Swapping side chains in a minibinder against a DUF3885 protein

The target is a DUF3885 domain-containing protein from Bacillaceae, with this sequence: MTLSYTNFRGEAYYLHSSTTKKGNLTYHFSKKVKDNAIDQLPNGYEIYENPNGKVYLRKEEKQIVNEQEIQTIKESLKKHSPIKDIKLDVKKEYIYIYYANKELGEVLPFTDSHTQDKYKQYETELRLELIDEDERCFVMERFCFLGGIDDWIDLEDSTDLEALLAKYAPHIGQESLFEFW

Its site combines acidic strands, a hydrophobic loop and the tryptophan that ends the chain. Facing it is a 69-residue minibinder, which starts as: SSPTPAEVADYTSKIRRLVPRLVKRGQTRENVRIILSYLLRKAMGDNFDPAIHQSLMDLVDRVLDEAEN

Structure prediction before any mutation:
Amino acid sequence: MTLSYTNFRGEAYYLHSSTTKKGNLTYHFSKKVKDNAIDQLPNGYEIYENPNGKVYLRKEEKQIVNEQEIQTIKESLKKHSPIKDIKLDVKKEYIYIYYANKELGEVLPFTDSHTQDKYKQYETELRLELIDEDERCFVMERFCFLGGIDDWIDLEDSTDLEALLAKYAPHIGQESLFEFW
Amino acid sequence: SSPTPAEVADYTSKIRRLVPRLVKRGQTRENVRIILSYLLRKAMGDNFDPAIHQSLMDLVDRVLDEAEN
Repeated sequence: MTLSYTNFRGEAYYLHSSTTKKGNLTYHFSKKVKDNAIDQLPNGYEIYENPNGKVYLRKEEKQIVNEQEIQTIKESLKKHSPIKDIKLDVKKEYIYIYYANKELGEVLPFTDSHTQDKYKQYETELRLELIDEDERCFVMERFCFLGGIDDWIDLEDSTDLEALLAKYAPHIGQESLFEFW
Repeated sequence: SSPTPAEVADYTSKIRRLVPRLVKRGQTRENVRIILSYLLRKAMGDNFDPAIHQSLMDLVDRVLDEAEN
């Protein structure tokens, strides 16, 4: 008996357990079923799929970004982003904005949604960070490519999520994003 | 040519905002200097002025000193 999870690409992952030299249980997903496969999630853990379909087991974590804020971000992205194929990856105080930047339509113009999902690659160059839980202040940040020392840089902070996204979301997937700092 | 006074004021404000945040994220002093040097050089573009760039990097160093205390 095995626990399986199928990612958005149609790839199946199977949960396994191992014992460390000190006798501690560890867990991992693999695309192959091995002798140490298990059929139940351990208590306090959840399955996490990242935007590109890699599957992990992670500890359940209380969200500090609330559902209304997530919905505001999603609707603002739909309204303002030139790219509509967007996924959010919420990791505690961070909301990473991923967009599909592969030109599958130019290479495989007649492919169905299953084939497109197989080959799509999502990139992230823009994120929000909750920096004040009481005031609900967010910082918009972009990735700064600088060979070897790449990092996120702050652009602007606000308590108005719609205003942040109205300003920066039009630049998702565009070279113009990298003119901000 | 050279950046305008308004542009220099803008760069000054961005330095004071960004440097402490990079330090808080755990960037080393040298990496912060490299990042800010690049951002300033790119922002000036054809108006790059070595003396103004150096003055702004001196500000980066002063803000780094403040953030590390």

Residues numbered above 100 belong to the target, and the others named here to the binder. Binder helix 1 points arginines at Glu129, Glu141 and Asp154, helix 2 lies against Leu146 and Ile149, and both surround Trp181. All structures and changes in binding are computed, not measured. Each round makes one swap in the template, the best design so far.

The first round is N31E, where the helix 2 asparagine rests against Ile149. It leaves the predicted hold on the target looser than the template's. No reliable pose emerges, but a negative charge plausibly sits badly beside a hydrophobic residue on an acidic surface.

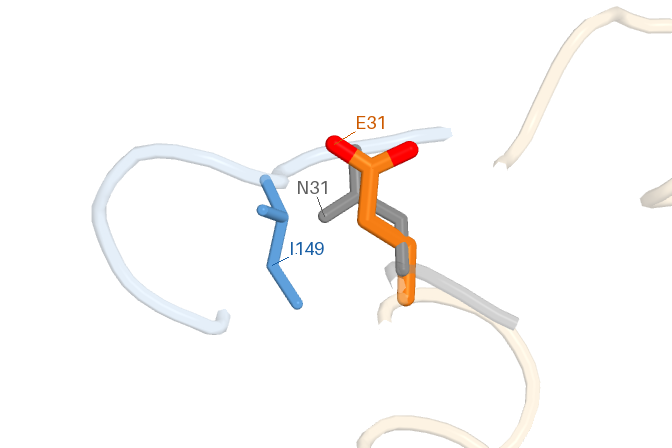
N31E beside target Ile149, with the old side chain gray, the new one orange and the target blue. Only one of the repeated predictions is pictured each time, with dashes for its possible hydrogen bonds; some don't hold up in repeat predictions, and the text doesn't count them.

Next, L39M replaces a helix 2 leucine touching Ile153 and Trp181. The variant is predicted to bind more weakly than the template. Its placement is uncertain, though flexible methionine may fill this space less well than branched leucine.

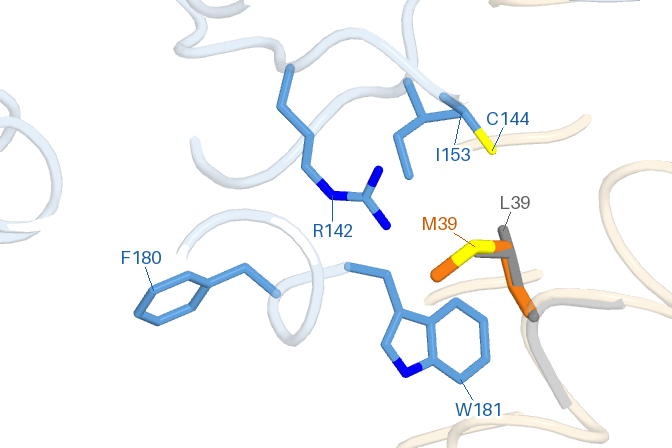
L39M with target Ile153, Trp181 and nearby residues.

Y11I removes a helix 1 tyrosine that leans on Trp181. Swapping it in is expected to make a weaker binder. The new contacts cannot be trusted, but isoleucine probably cannot replace the ring's broad face.

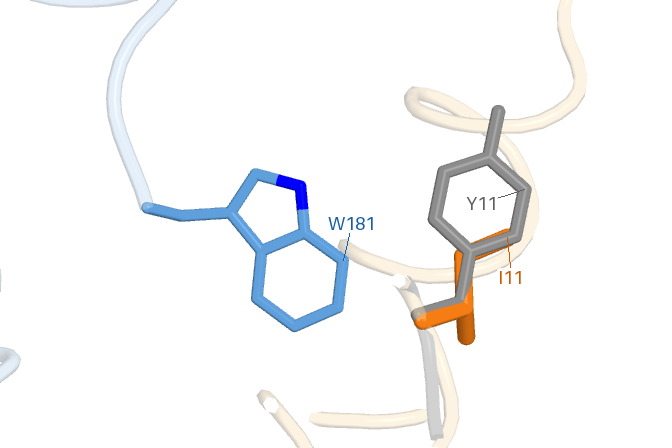
Y11I next to target Trp181.

K14W changes another helix 1 neighbour of Trp181. The computed verdict is severe impairment. The model finds no convincing pose, and a bulky indole may simply not fit where the slender lysine lies.

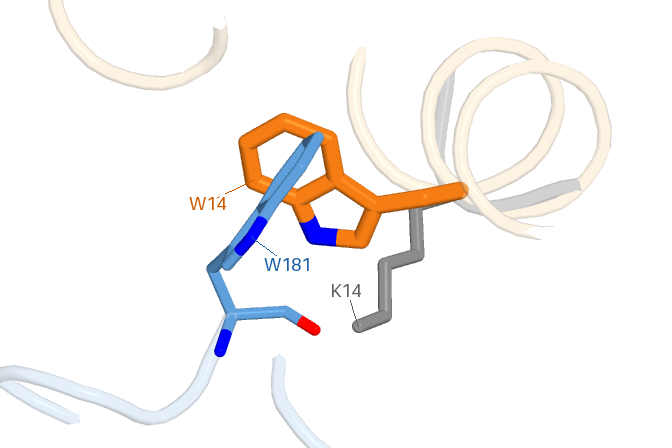
K14W near target Trp181, with the variant laid onto the template's pose.

R25K alters a helix 1 arginine that forms salt bridges with Glu129, Glu141 and Asp154, hydrogen-bonds to the Trp152 backbone and sits near the like-charged Arg127. The predicted hold stays about as it was, and the template keeps arginine. Lysine loses the hydrogen bond but retains the bridges, suggesting that charge matters most here.

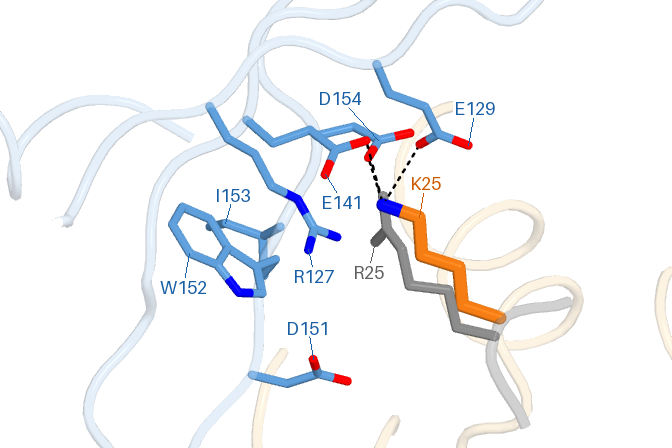
R25K among target Arg127, Glu129, Glu141, Trp152 and Asp154.

K42L replaces the helix 2 lysine that hydrogen-bonds to the Phe178 backbone. Against the template, this variant is modelled as binding more weakly. Its pose is unresolved, but leucine's side chain cannot donate that bond, which may contribute.

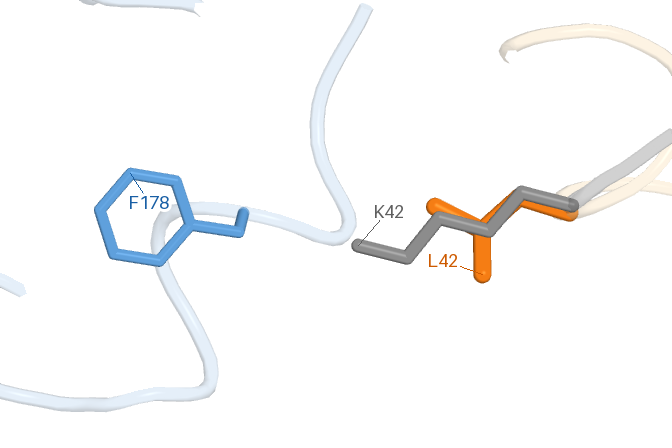
K42L beside target Phe178.

A43I enlarges a helix 2 alanine tucked against Trp181. The swap yields a weaker predicted binder. There is no dependable structure to inspect, so crowding by the branched side chain is only a guess.

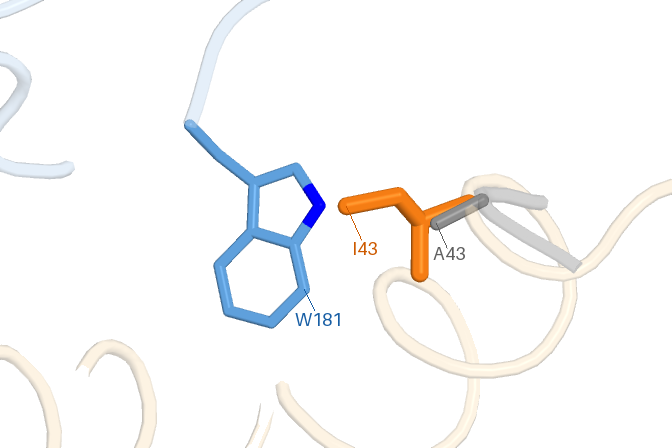
A43I next to target Trp181.

R25S returns to the arginine bridging Glu129, Glu141 and Asp154. With serine introduced, the prediction is impaired binding. The complex is poorly defined, but serine is short and neutral, and since lysine is tolerated, the position probably needs a positive charge with reach.

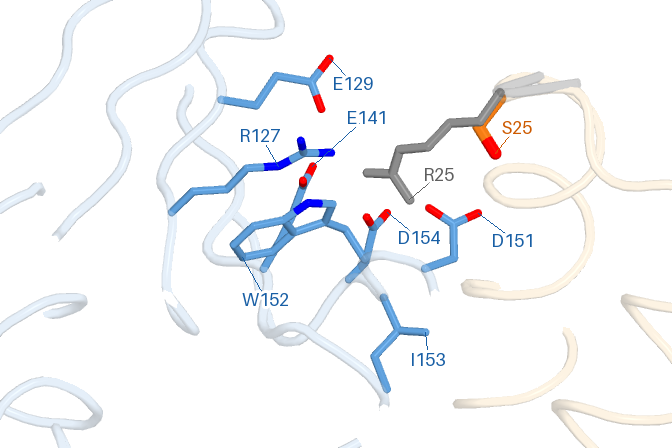
R25S with target Glu129, Glu141, Asp154 and their neighbours.

L18K puts lysine in place of a helix 1 leucine that contacts Ile153. It leaves the predicted hold far tighter, and the variant becomes the template. Lys18 still touches Ile153, adds Trp181, and hydrogen-bonds to the backbones of Asp154 and Trp181, while Arg17 gives up its bonds to those same residues. Lysine probably does two jobs, its carbon chain standing in for leucine while its amine reaches backbone oxygens.

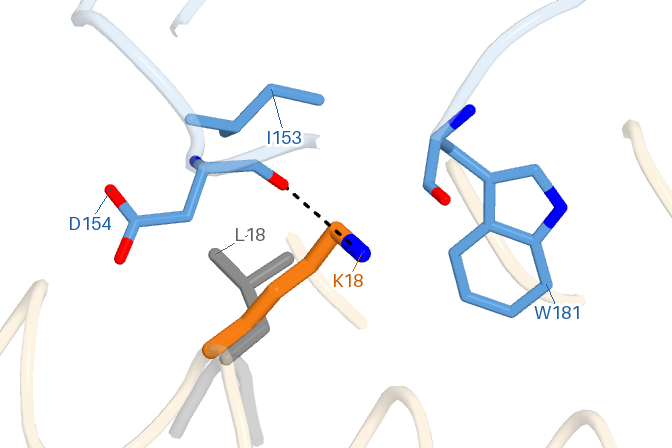
L18K among target Ile153, Asp154 and Trp181.

R21Q changes the helix 1 arginine that pairs with Glu129, Glu141 and Asp154. The variant is predicted to bind far more weakly than the template. Glutamine still lies against Asp154 but makes no salt bridges, likely leaving the acidic cluster short of a countercharge.

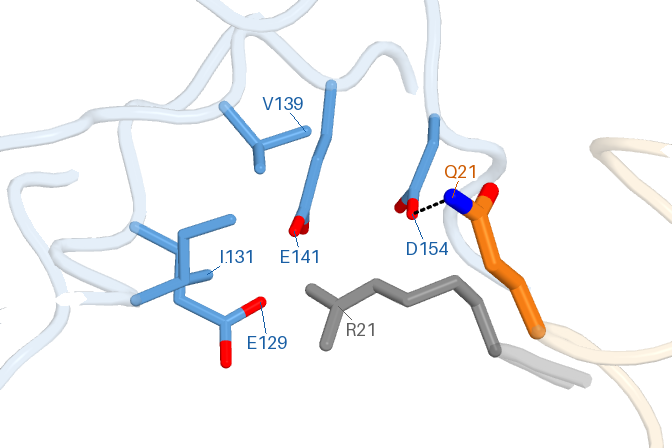
R21Q facing target Glu129, Glu141 and Asp154.

I35M swaps a helix 2 isoleucine resting on Leu146. The result is expected to be about as good a binder, and the template is unchanged. Methionine keeps the contact, so either hydrophobic shape seems to serve.

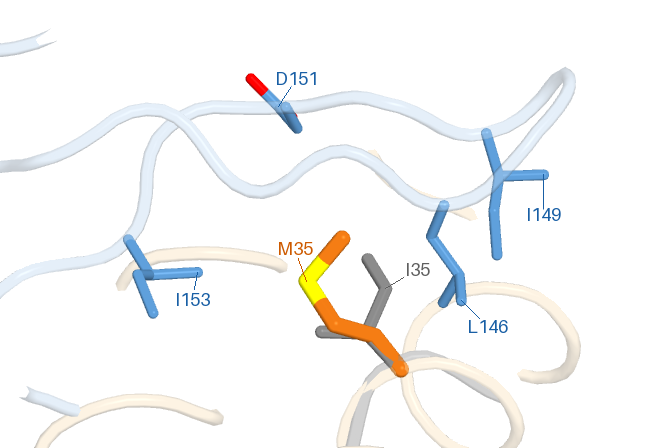
I35M with target Leu146, Ile149, Asp151 and Ile153.

L40F puts a ring where a helix 2 leucine meets Trp181. The computed verdict is impairment. Phenylalanine still touches Trp181, but Arg25 loses its packing against Trp152, hinting that the extra bulk shifts the binder.

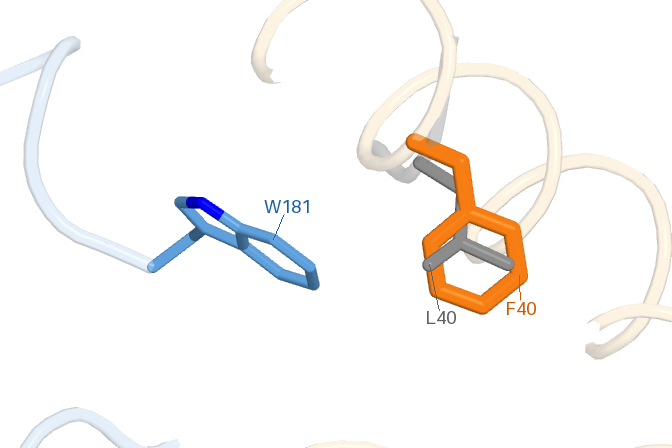
L40F beside target Trp181.

L39M now comes up on the Lys18 template, where Leu39 still touches Ile153 and Trp181. It leaves the modelled hold looser. Methionine keeps only Trp181, and Lys18 also loses Ile153, so leucine probably helps organize the packing around that residue.

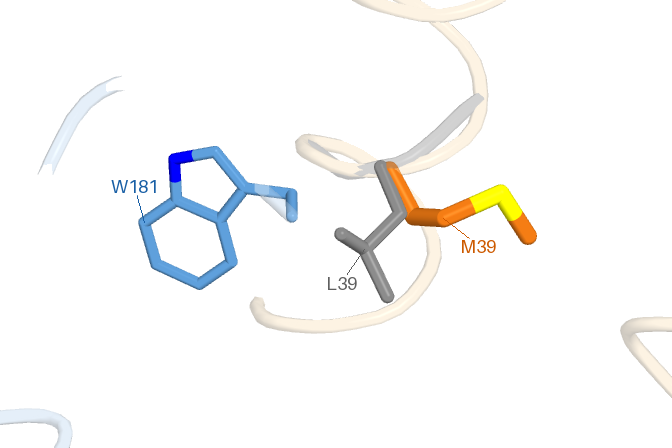
L39M near target Trp181, with the old binder laid onto the new pose.

G45R adds a side chain to a loop glycine with no consistent target contact. The variant is predicted to bind more tightly and becomes the template. Arg45 forms a salt bridge with Glu179, and Leu22 now settles against Asp151. The gain plausibly comes from extending the interface to another acidic residue.

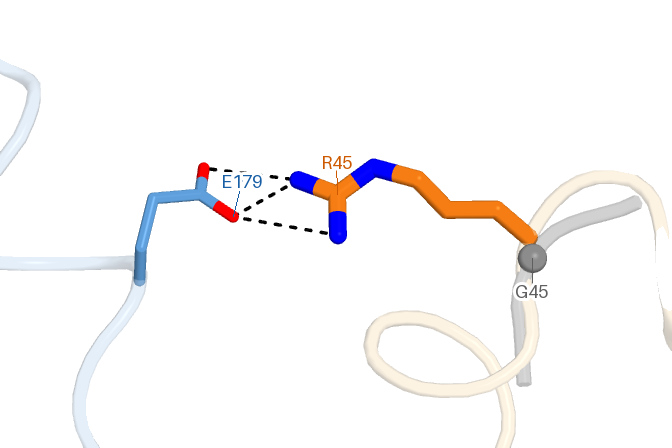
G45R next to target Glu179.

Y38T shrinks a helix 2 tyrosine lying across Cys144 and Leu146. Swapping it in gives a weaker predicted binder. Threonine reaches only Leu146, and packing is also lost between Arg17 and Asp154, Leu22 and Asp151, and Arg25 and Trp152. The ring may therefore help seat both helices.

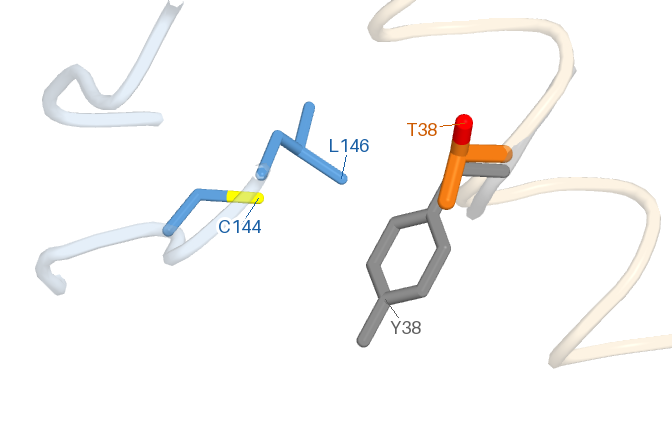
Y38T with target Cys144 and Leu146.

R21M revisits the arginine paired with Glu129, Glu141 and Asp154. With methionine there, the prediction is a large impairment. Met21 only grazes Asp154, and Arg25 loses its bridge to that aspartate while Arg17 gains one. As with glutamine, length without charge appears insufficient.

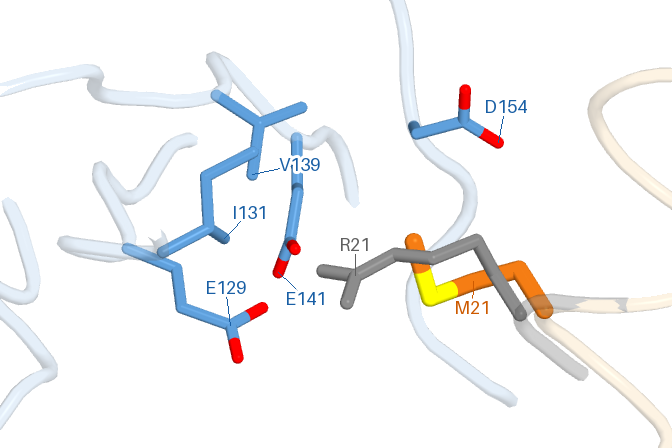
R21M facing target Glu129, Glu141 and Asp154.

A43P places proline at the alanine touching Trp181. The predicted hold remains much as it was, and alanine stays. Proline keeps the Trp181 contact, perhaps because it is more compact than isoleucine. The Lys42 bond to Phe178 and the Arg45 bridge to Glu179 both vanish, and the contacts do not explain why this costs so little.

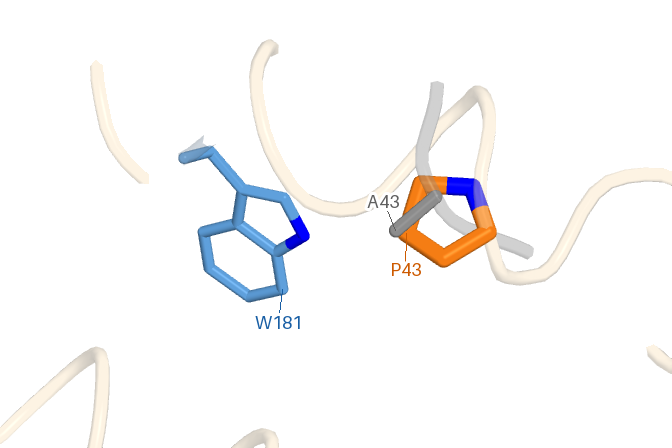
A43P beside target Trp181.

N31G strips the side chain from the asparagine against Ile149. This variant is expected to bind more weakly than the template. Glycine hardly reaches Ile149, and Arg17, Leu22 and Arg25 lose the same packing as with Y38T. Reduced contact and a floppier helix could both contribute.

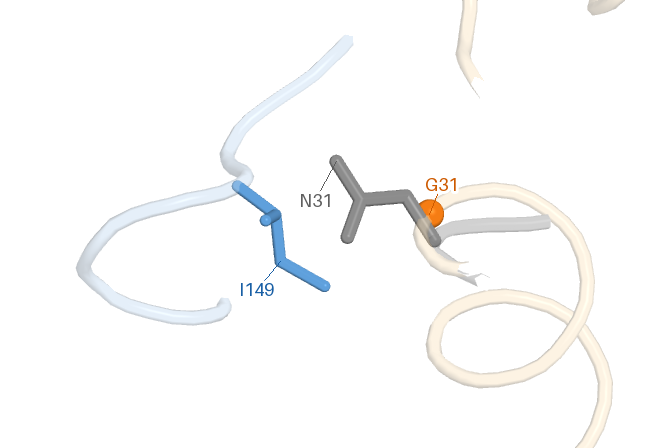
N31G next to target Ile149.

The best design carries L18K and G45R, has a confidently modelled interface, and is predicted to bind far better than the start: SSPTPAEVADYTSKIRRKVPRLVKRGQTRENVRIILSYLLRKAMRDNFDPAIHQSLMDLVDRVLDEAEN

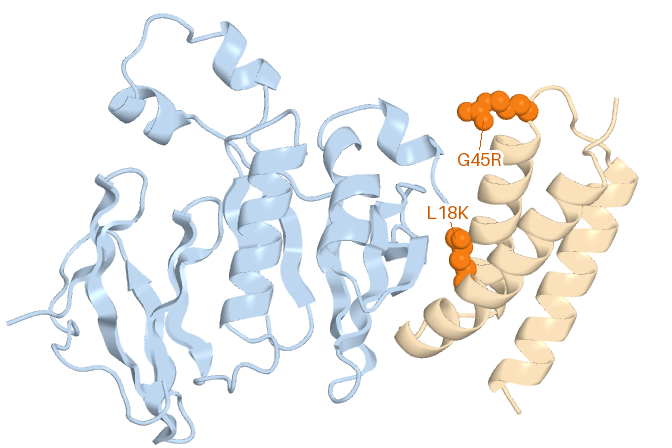
The final complex, with the target pale blue, the binder pale orange and the L18K and G45R side chains as orange spheres.

The predictions favor long, positive side chains along this target's acidic strands. Arg21 and either arginine or lysine at 25 engage Glu129, Glu141 and Asp154. Lys18 combines hydrophobic packing with backbone hydrogen bonds, and Arg45 adds a smaller predicted gain by Glu179.

Around Trp181 they favor a close fit from Tyr11, Lys14, Leu39, Leu40 and a compact residue at 43, with Lys42 nearby at Phe178. Along the hydrophobic loop they favor Tyr38, Asn31 and either isoleucine or methionine at 35. The changes to avoid are removing the charge at 21, 25 or 42, adding much bulk at 14, 40 or 43, trimming the rings at 11 or 38, putting methionine at 39, and placing glutamate or glycine at 31.